# A nanobody against a bacterial FeS cluster biogenesis domain-containing protein

The target, an FeS cluster biogenesis domain-containing protein: MVTITSKAASELRDIAAGENRQIVSLRIAAVRTHCMGGRGYTYRVEFEDSPAANDEISEHNGIKVYVDPASARYLKGAELDYIEALAETGFKINNPNVIAKCPCGHHDIFE

The starting nanobody, numbered sequentially along its chain: QVQLVESGGGLVQAGGSLRLSCVVSGSVDNILRMGWYRQAPGKQRELVAAIGSYGGTRYVDSVKGRFTISKDNAKKTVYLQMNSLKPEDTADYFCNLLISLSGPNGVWGQGTQVTVSS

A model of the two together, with the target as the first chain:
Amino acid sequence: MVTITSKAASELRDIAAGENRQIVSLRIAAVRTHCMGGRGYTYRVEFEDSPAANDEISEHNGIKVYVDPASARYLKGAELDYIEALAETGFKINNPNVIAKCPCGHHDIFE
Amino acid sequence: QVQLVESGGGLVQAGGSLRLSCVVSGSVDNILRMGWYRQAPGKQRELVAAIGSYGGTRYVDSVKGRFTISKDNAKKTVYLQMNSLKPEDTADYFCNLLISLSGPNGVWGQGTQVTVSS
């Protein structure tokens, strides 16, 4: 399942309040790209109020997470964190299933 | 490309006021959050104030009641009104833009110095 650090949860609640959202729930997906002939993946993280059929549903640090079946195997044990460094700021997926980066440096490879 | 340009910093006496501006240039369709951060010498950069897409605001406790963040969507500008300034507010102030939840895609300005003398 996907976990969420307390720092990321705090930031999500602050952003949700700024968007007038009372309940904080997310869809997290691993999305195939054209990199490496379709072997490179990126992540999509969005607020989403309701689960879809067959979603894996988890809750961590007060944040509900919906993961579609196609993404679930790639996101097992992944962690959503929030980074505030000069070189890198924002939400980041730390994913133990990644075996390599695409040559472009932007996409994760799982197999 | 998206760029952020801060202005409005300077030297001011304790108790005085400054208004910082941050202009967003370039093509960006959606902005999830805009904020002001500050960094004093030898310290970590800290969030000062943030404003969301629907106008919700957040402040660090040390500036509540003294600082006000606001935005003008038509001018693509975010402001920080700083009143009752204290020497401990002395720092470089940086504008920050968060486009989405999907990755570490924050954009930073180059900063504007605020110096508060006692």

All structures and outcomes here are computer predictions, with nothing measured at the bench.

## CDR2 and CDR3 against helix and strand

What happens when the binder takes Y54S/G106T? The calculation shows no preference, so the parent sequence stays. In CDR2, Ser54 still touches target Glu19 but loses tyrosine's backbone hydrogen bond to target Gly18. In CDR3, Thr106 bonds to the backbone of target Thr89, as glycine did, and adds packing, while binder Asn105 and Trp108 lose their bonds to that residue. Gains and losses may cancel.

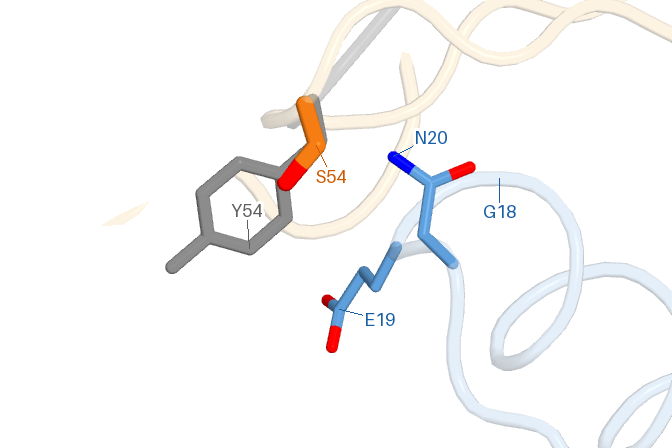
Y54S near target Gly18, Glu19 and Asn20, with the old side chain gray, the new one orange and target residues blue. Each close-up shows one of several predicted models, with close polar atoms joined by dashes; a bond that most other predictions lack is treated as absent in the text.

How does R58N/P104Y fare? It is strongly disfavored by the calculation, and no reliable complex emerges. Binder Arg58 had formed salt bridges with target Glu11 and Asp14, and Pro104 had rested on target Glu88 and Gly90. Neutral asparagine cannot pair charges and tyrosine needs more room, so either swap could be responsible.

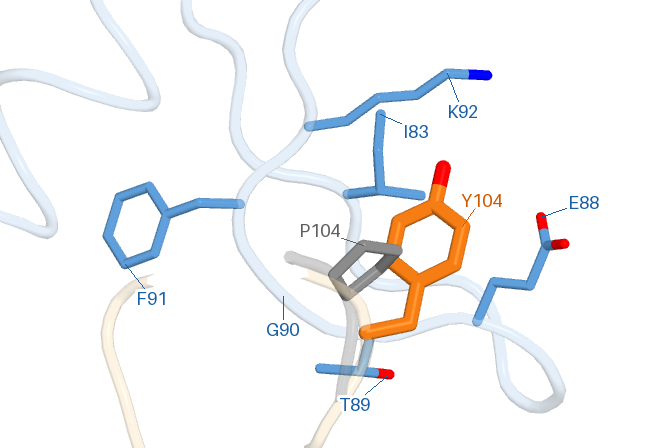
P104Y beside target Ile83 and Glu88 through Lys92.

What about N105R alone? The calculation disfavors it. Binder Asn105 made a backbone hydrogen bond with target Thr89, which arginine could in principle keep. The variant's placement is too uncertain to explain the result.

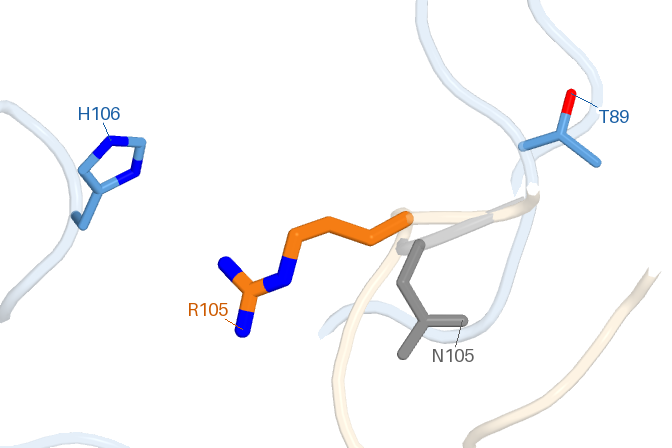
N105R with the target's Thr89 and His106.

What does L101V do in CDR3? This step is heavily disfavored. Binder Leu101 sits in a largely hydrophobic pocket lined by target Leu12, Val45, Glu46, Phe47 and Phe91. Valine gives no dependable pose, perhaps because it is too short to fill that space.

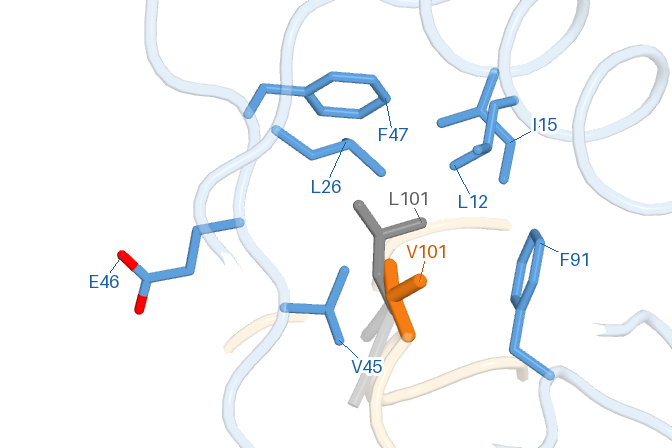
L101V among target Leu12, Val45, Phe47 and Phe91.

Where does N105Y lead? It is disfavored by the calculation. Binder Tyr105 keeps the backbone bond to target Thr89, and extra packing appears elsewhere, including binder Leu98 against target Ile15. The contacts do not account for the decline.

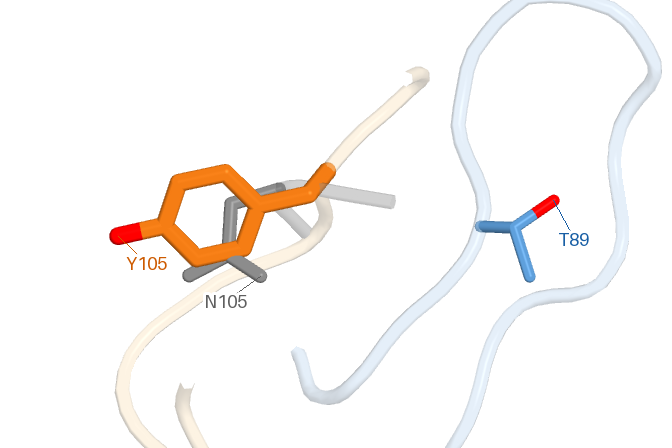
N105Y next to target Thr89.

## Around target Gly18, the pocket and the strand edge

How is G52P received in CDR2? The calculation disfavors this swap. Binder Gly52 only grazed target Gly18, and proline makes no lasting contact. So little is lost that the cause may lie in proline's constraint on the loop.

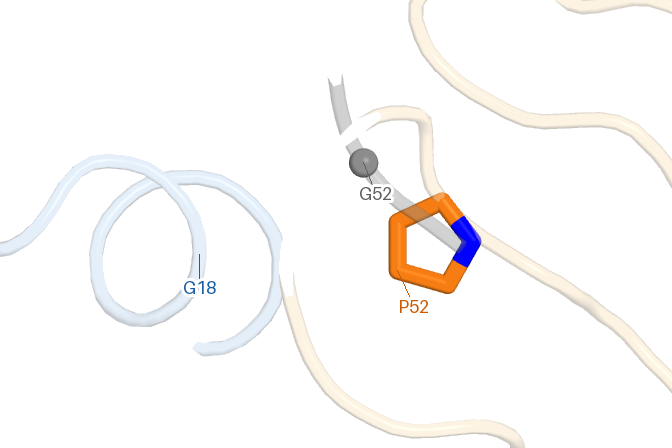
G52P near target Gly18.

What of L101I, which exchanges one isomer for another? It is disfavored. Isoleucine touches the same pocket residues, but binder Gly103 loses its backbone bond to target Phe91, and binder Ser102 leaves target Arg44. Branching next to the backbone, a feature shared with valine, may unsettle the adjoining loop.

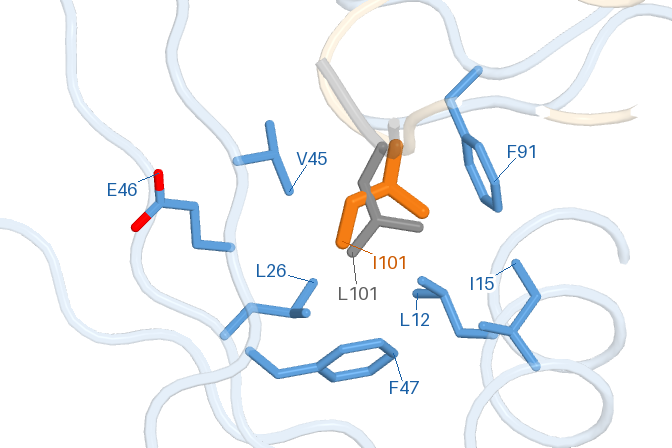
L101I surrounded by target Leu12, Val45, Phe47 and Phe91.

What comes of P104L? The calculation favors it, and it enters the parent sequence. Binder Leu104 keeps proline's contacts with target Glu88 and Gly90 and extends to Ile83 and Thr89. Binder Trp108 trades packing on target Thr89 for a bond to the backbone of target Ala85. A longer, flexible hydrophobic side chain seems to cover this strand surface better.

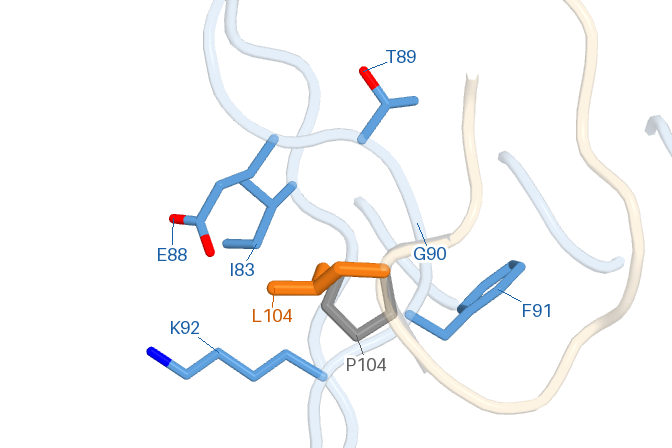
P104L alongside target Ile83, Glu88, Thr89 and Gly90.

## CDR1 and the contacts flanking the pocket

What follows from R33I/N105Y? The pair is strongly disfavored. In CDR1, Arg33 supplied a salt bridge to target Glu11 and a hydrogen bond to target Tyr82, neither possible for an isoleucine side chain. The complex cannot be placed reliably, and since N105Y was already unfavorable, arginine's share is uncertain.

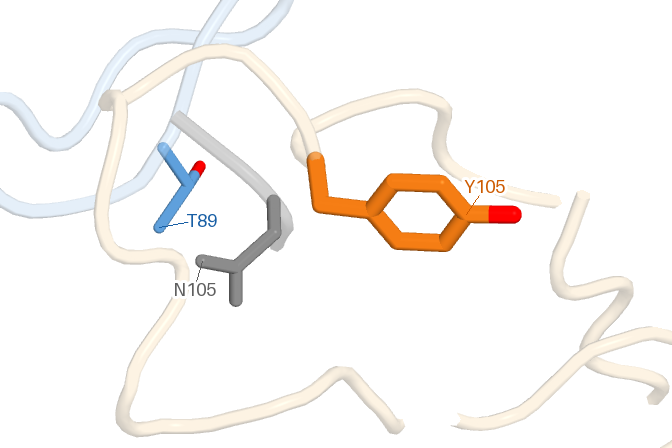
N105Y near target Thr89, with the variant laid onto the earlier design's pose.

And G52N/L101I? The calculation disfavors it by a wide margin. Binder Asn52 goes beyond glycine's glancing contact, packing on target Gly18 and bonding to the backbone of target Asp14. Binder Ile101 keeps the pocket contacts and adds target Ile15, while binder Leu98 leaves target Phe91. The earlier cost of L101I may contribute, but the contacts leave so large a drop unexplained.

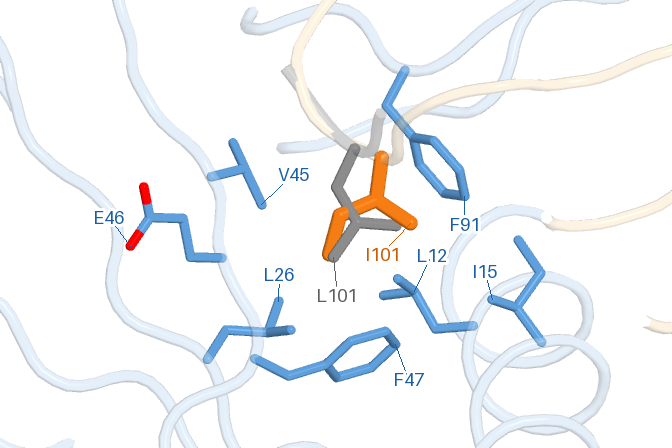
L101I with target Leu12, Ile15, Val45, Phe47 and Phe91.

What does G106H bring? It is sharply disfavored, with no trustworthy pose. Binder Gly106 had paired its backbone with target Thr89. Threonine was tolerated here alongside Y54S, so the trouble may be histidine's larger ring.

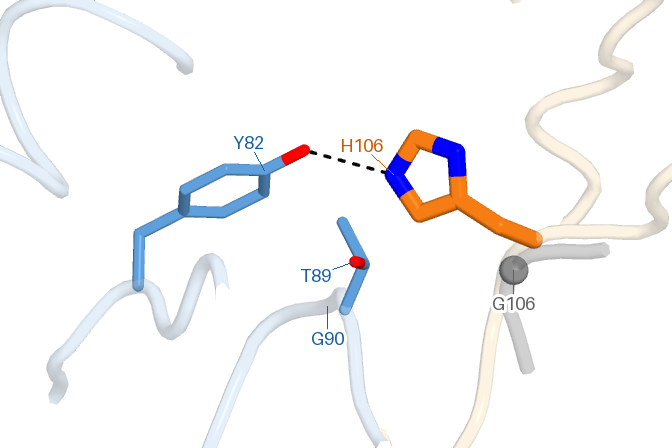
G106H beside target Tyr82, Thr89 and Gly90.

How do the swaps G55D/L98S play out? They are strongly disfavored by the calculation. Binder Gly55 only brushed target Gly18, whereas Leu98 lay against target Phe91. Aspartate brings negative charge toward an acidic region, and serine removes hydrophobic surface. Either could matter, and no clear complex is predicted to tell them apart.

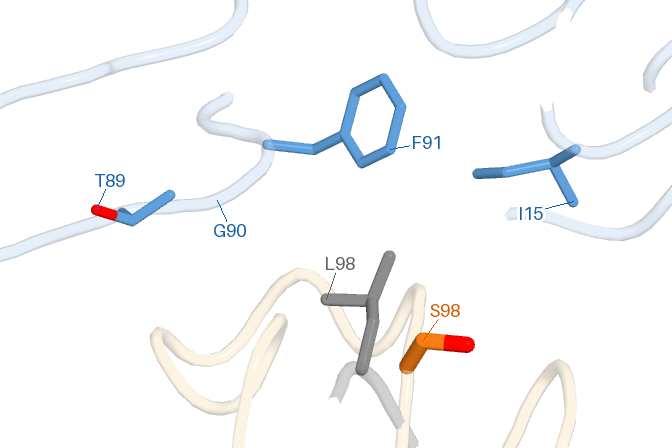
L98S near target Ile15, Thr89, Gly90 and Phe91.

What if the binder takes G103S/G106S? The calculation heavily disfavors the change. Ser103 preserves the backbone bond to target Phe91, but Ser106 loses hold of target Thr89. Binder Ser102 switches its bond from the backbone of target Val45 to that of Tyr43. CDR3 appears to shift, though neither swap can be singled out.

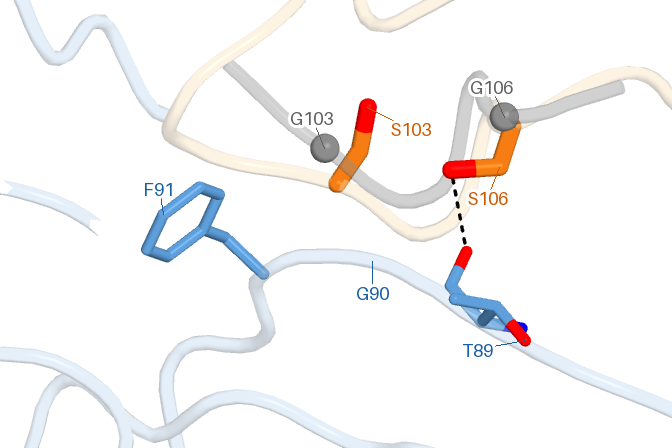
G103S/G106S along target Thr89, Gly90 and Phe91.

## The acidic helix and the CDR3 loop

What is the effect of G52T/Y54E? The pair is favored by the calculation and joins the parent sequence. Where glycine hardly made contact, binder Thr52 packs on target Gly18 and Glu19, hydrogen bonding to the former's backbone and to the latter. Binder Glu54 keeps tyrosine's packing on target Glu19 and adds a bond through its own backbone, although the negative charges sit close together. The new bonds plausibly outweigh that repulsion, but the credit belongs to the pair.

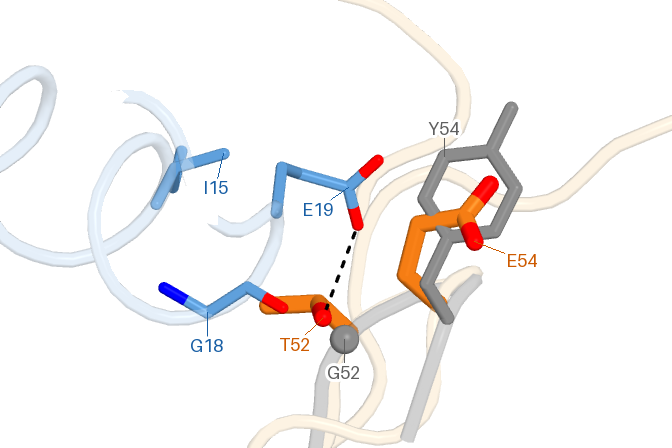
G52T/Y54E facing target Ile15, Gly18 and Glu19.

How does R58K/I99P turn out? The calculation favors it, and both swaps are carried forward. Binder Lys58 retains arginine's packing and salt bridge with target Asp14. Neither isoleucine nor proline at binder position 99 contacts the target steadily. Proline might stiffen CDR3 in a useful shape, but the contacts do not explain the gain.

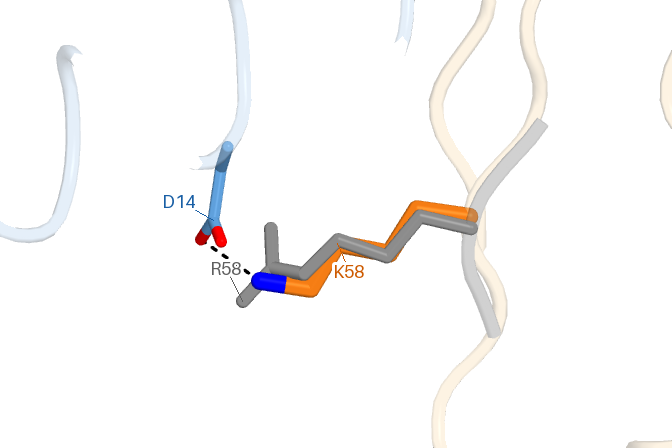
R58K opposite target Asp14.

What becomes of L101F/N105Y? It is strongly disfavored, and the binder finds no convincing placement. Phenylalanine may be too bulky for the pocket that leucine occupied between target Leu12, Val45, Phe47 and Phe91. Tyr105, at the binder position that bonds to target Thr89, was unfavorable alone and clouds that inference.

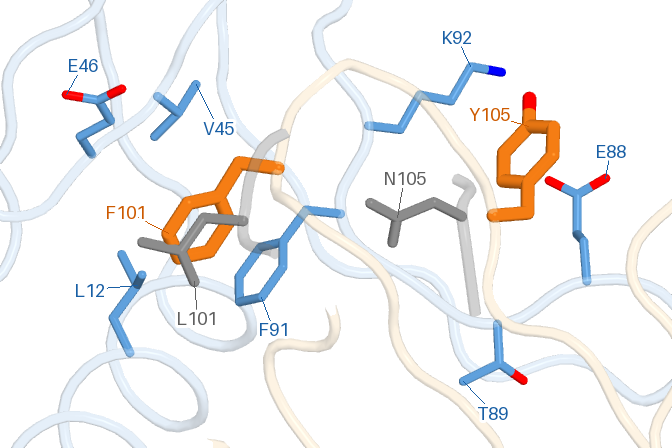
L101F/N105Y with target Leu12, Val45, Thr89 and Phe91.

What does the calculation make of G103F? It disfavors the swap by a large margin. Binder Phe103 packs on target Lys92, and the backbone bond to target Phe91 passes from binder position 103 to Leu104. The ring appears to push the loop out of register with the target strand.

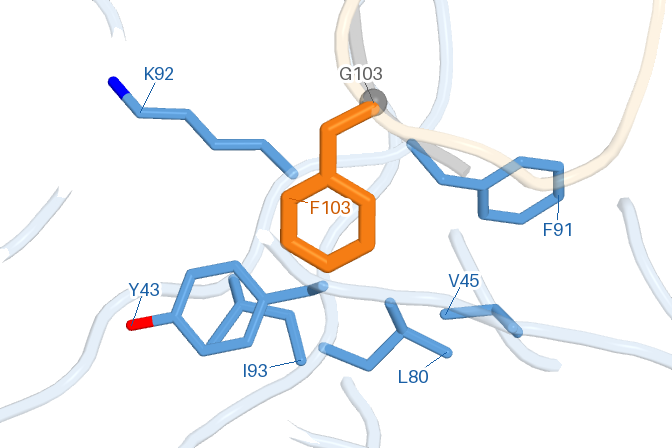
G103F amid target Tyr43, Val45, Phe91 and Lys92.

And G56I, in CDR2? It is heavily disfavored by the calculation. Binder Gly56 made a backbone bond with target Gly18, whereas isoleucine merely packs there. Binder Thr52 and Ser53 also lose bonds to target Glu19. Glycine probably lets this turn approach the helix closely enough for the whole network to form.

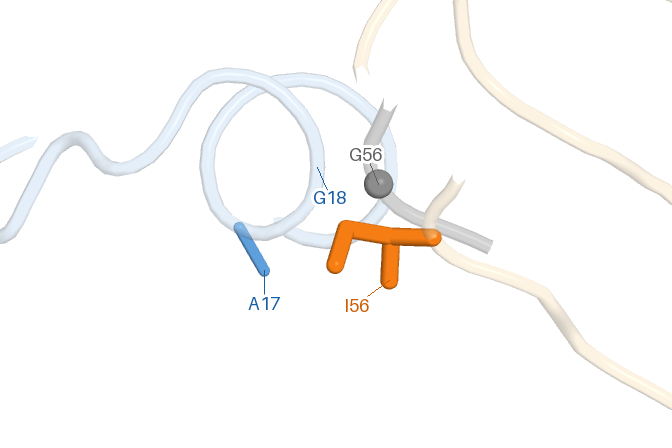
G56I next to target Ala17 and Gly18.

## What this target wants from a binder

The best design carries G52T/Y54E/R58K/I99P/P104L. It is strongly favored over the starting nanobody, and its interface is predicted with confidence.

Its sequence: QVQLVESGGGLVQAGGSLRLSCVVSGSVDNILRMGWYRQAPGKQRELVAAITSEGGTKYVDSVKGRFTISKDNAKKTVYLQMNSLKPEDTADYFCNLLPSLSGLNGVWGQGTQVTVSS

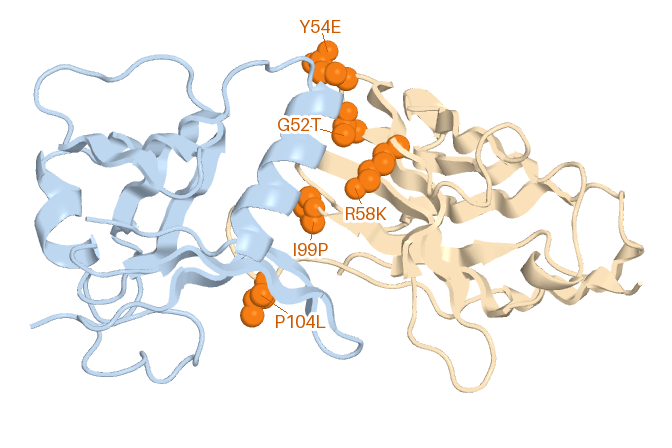
The whole final complex, with the target pale blue, the binder pale orange and side chains that differ from the start as orange spheres.

In CDR3, the predictions favor leucine at binder position 101, filling the pocket around target Leu12, Val45, Phe47 and Phe91, and leucine at 104, lying across target Ile83, Glu88, Gly90 and Lys92. Binder Gly103, Asn105 and Gly106 pair their backbones with target Phe91 and Thr89, with framework Tyr37 and Trp108 bonding nearby.

Along the acidic helix, the favored design keeps positive side chains: binder Arg33 facing target Glu11, and Lys58 facing target Asp14. A small hydrogen-bonding Thr52 and a compact Gly56 hold CDR2 against target Gly18 and Glu19. Thr52 is supported only together with Glu54, and Lys58 only together with Pro99.

The predictions argue against valine or isoleucine at binder position 101, proline at 52, arginine or tyrosine at 105, and bulky replacements for the glycines at 56, 103 and 106. Added contacts count for little in these models if the backbone bonds around them are disturbed.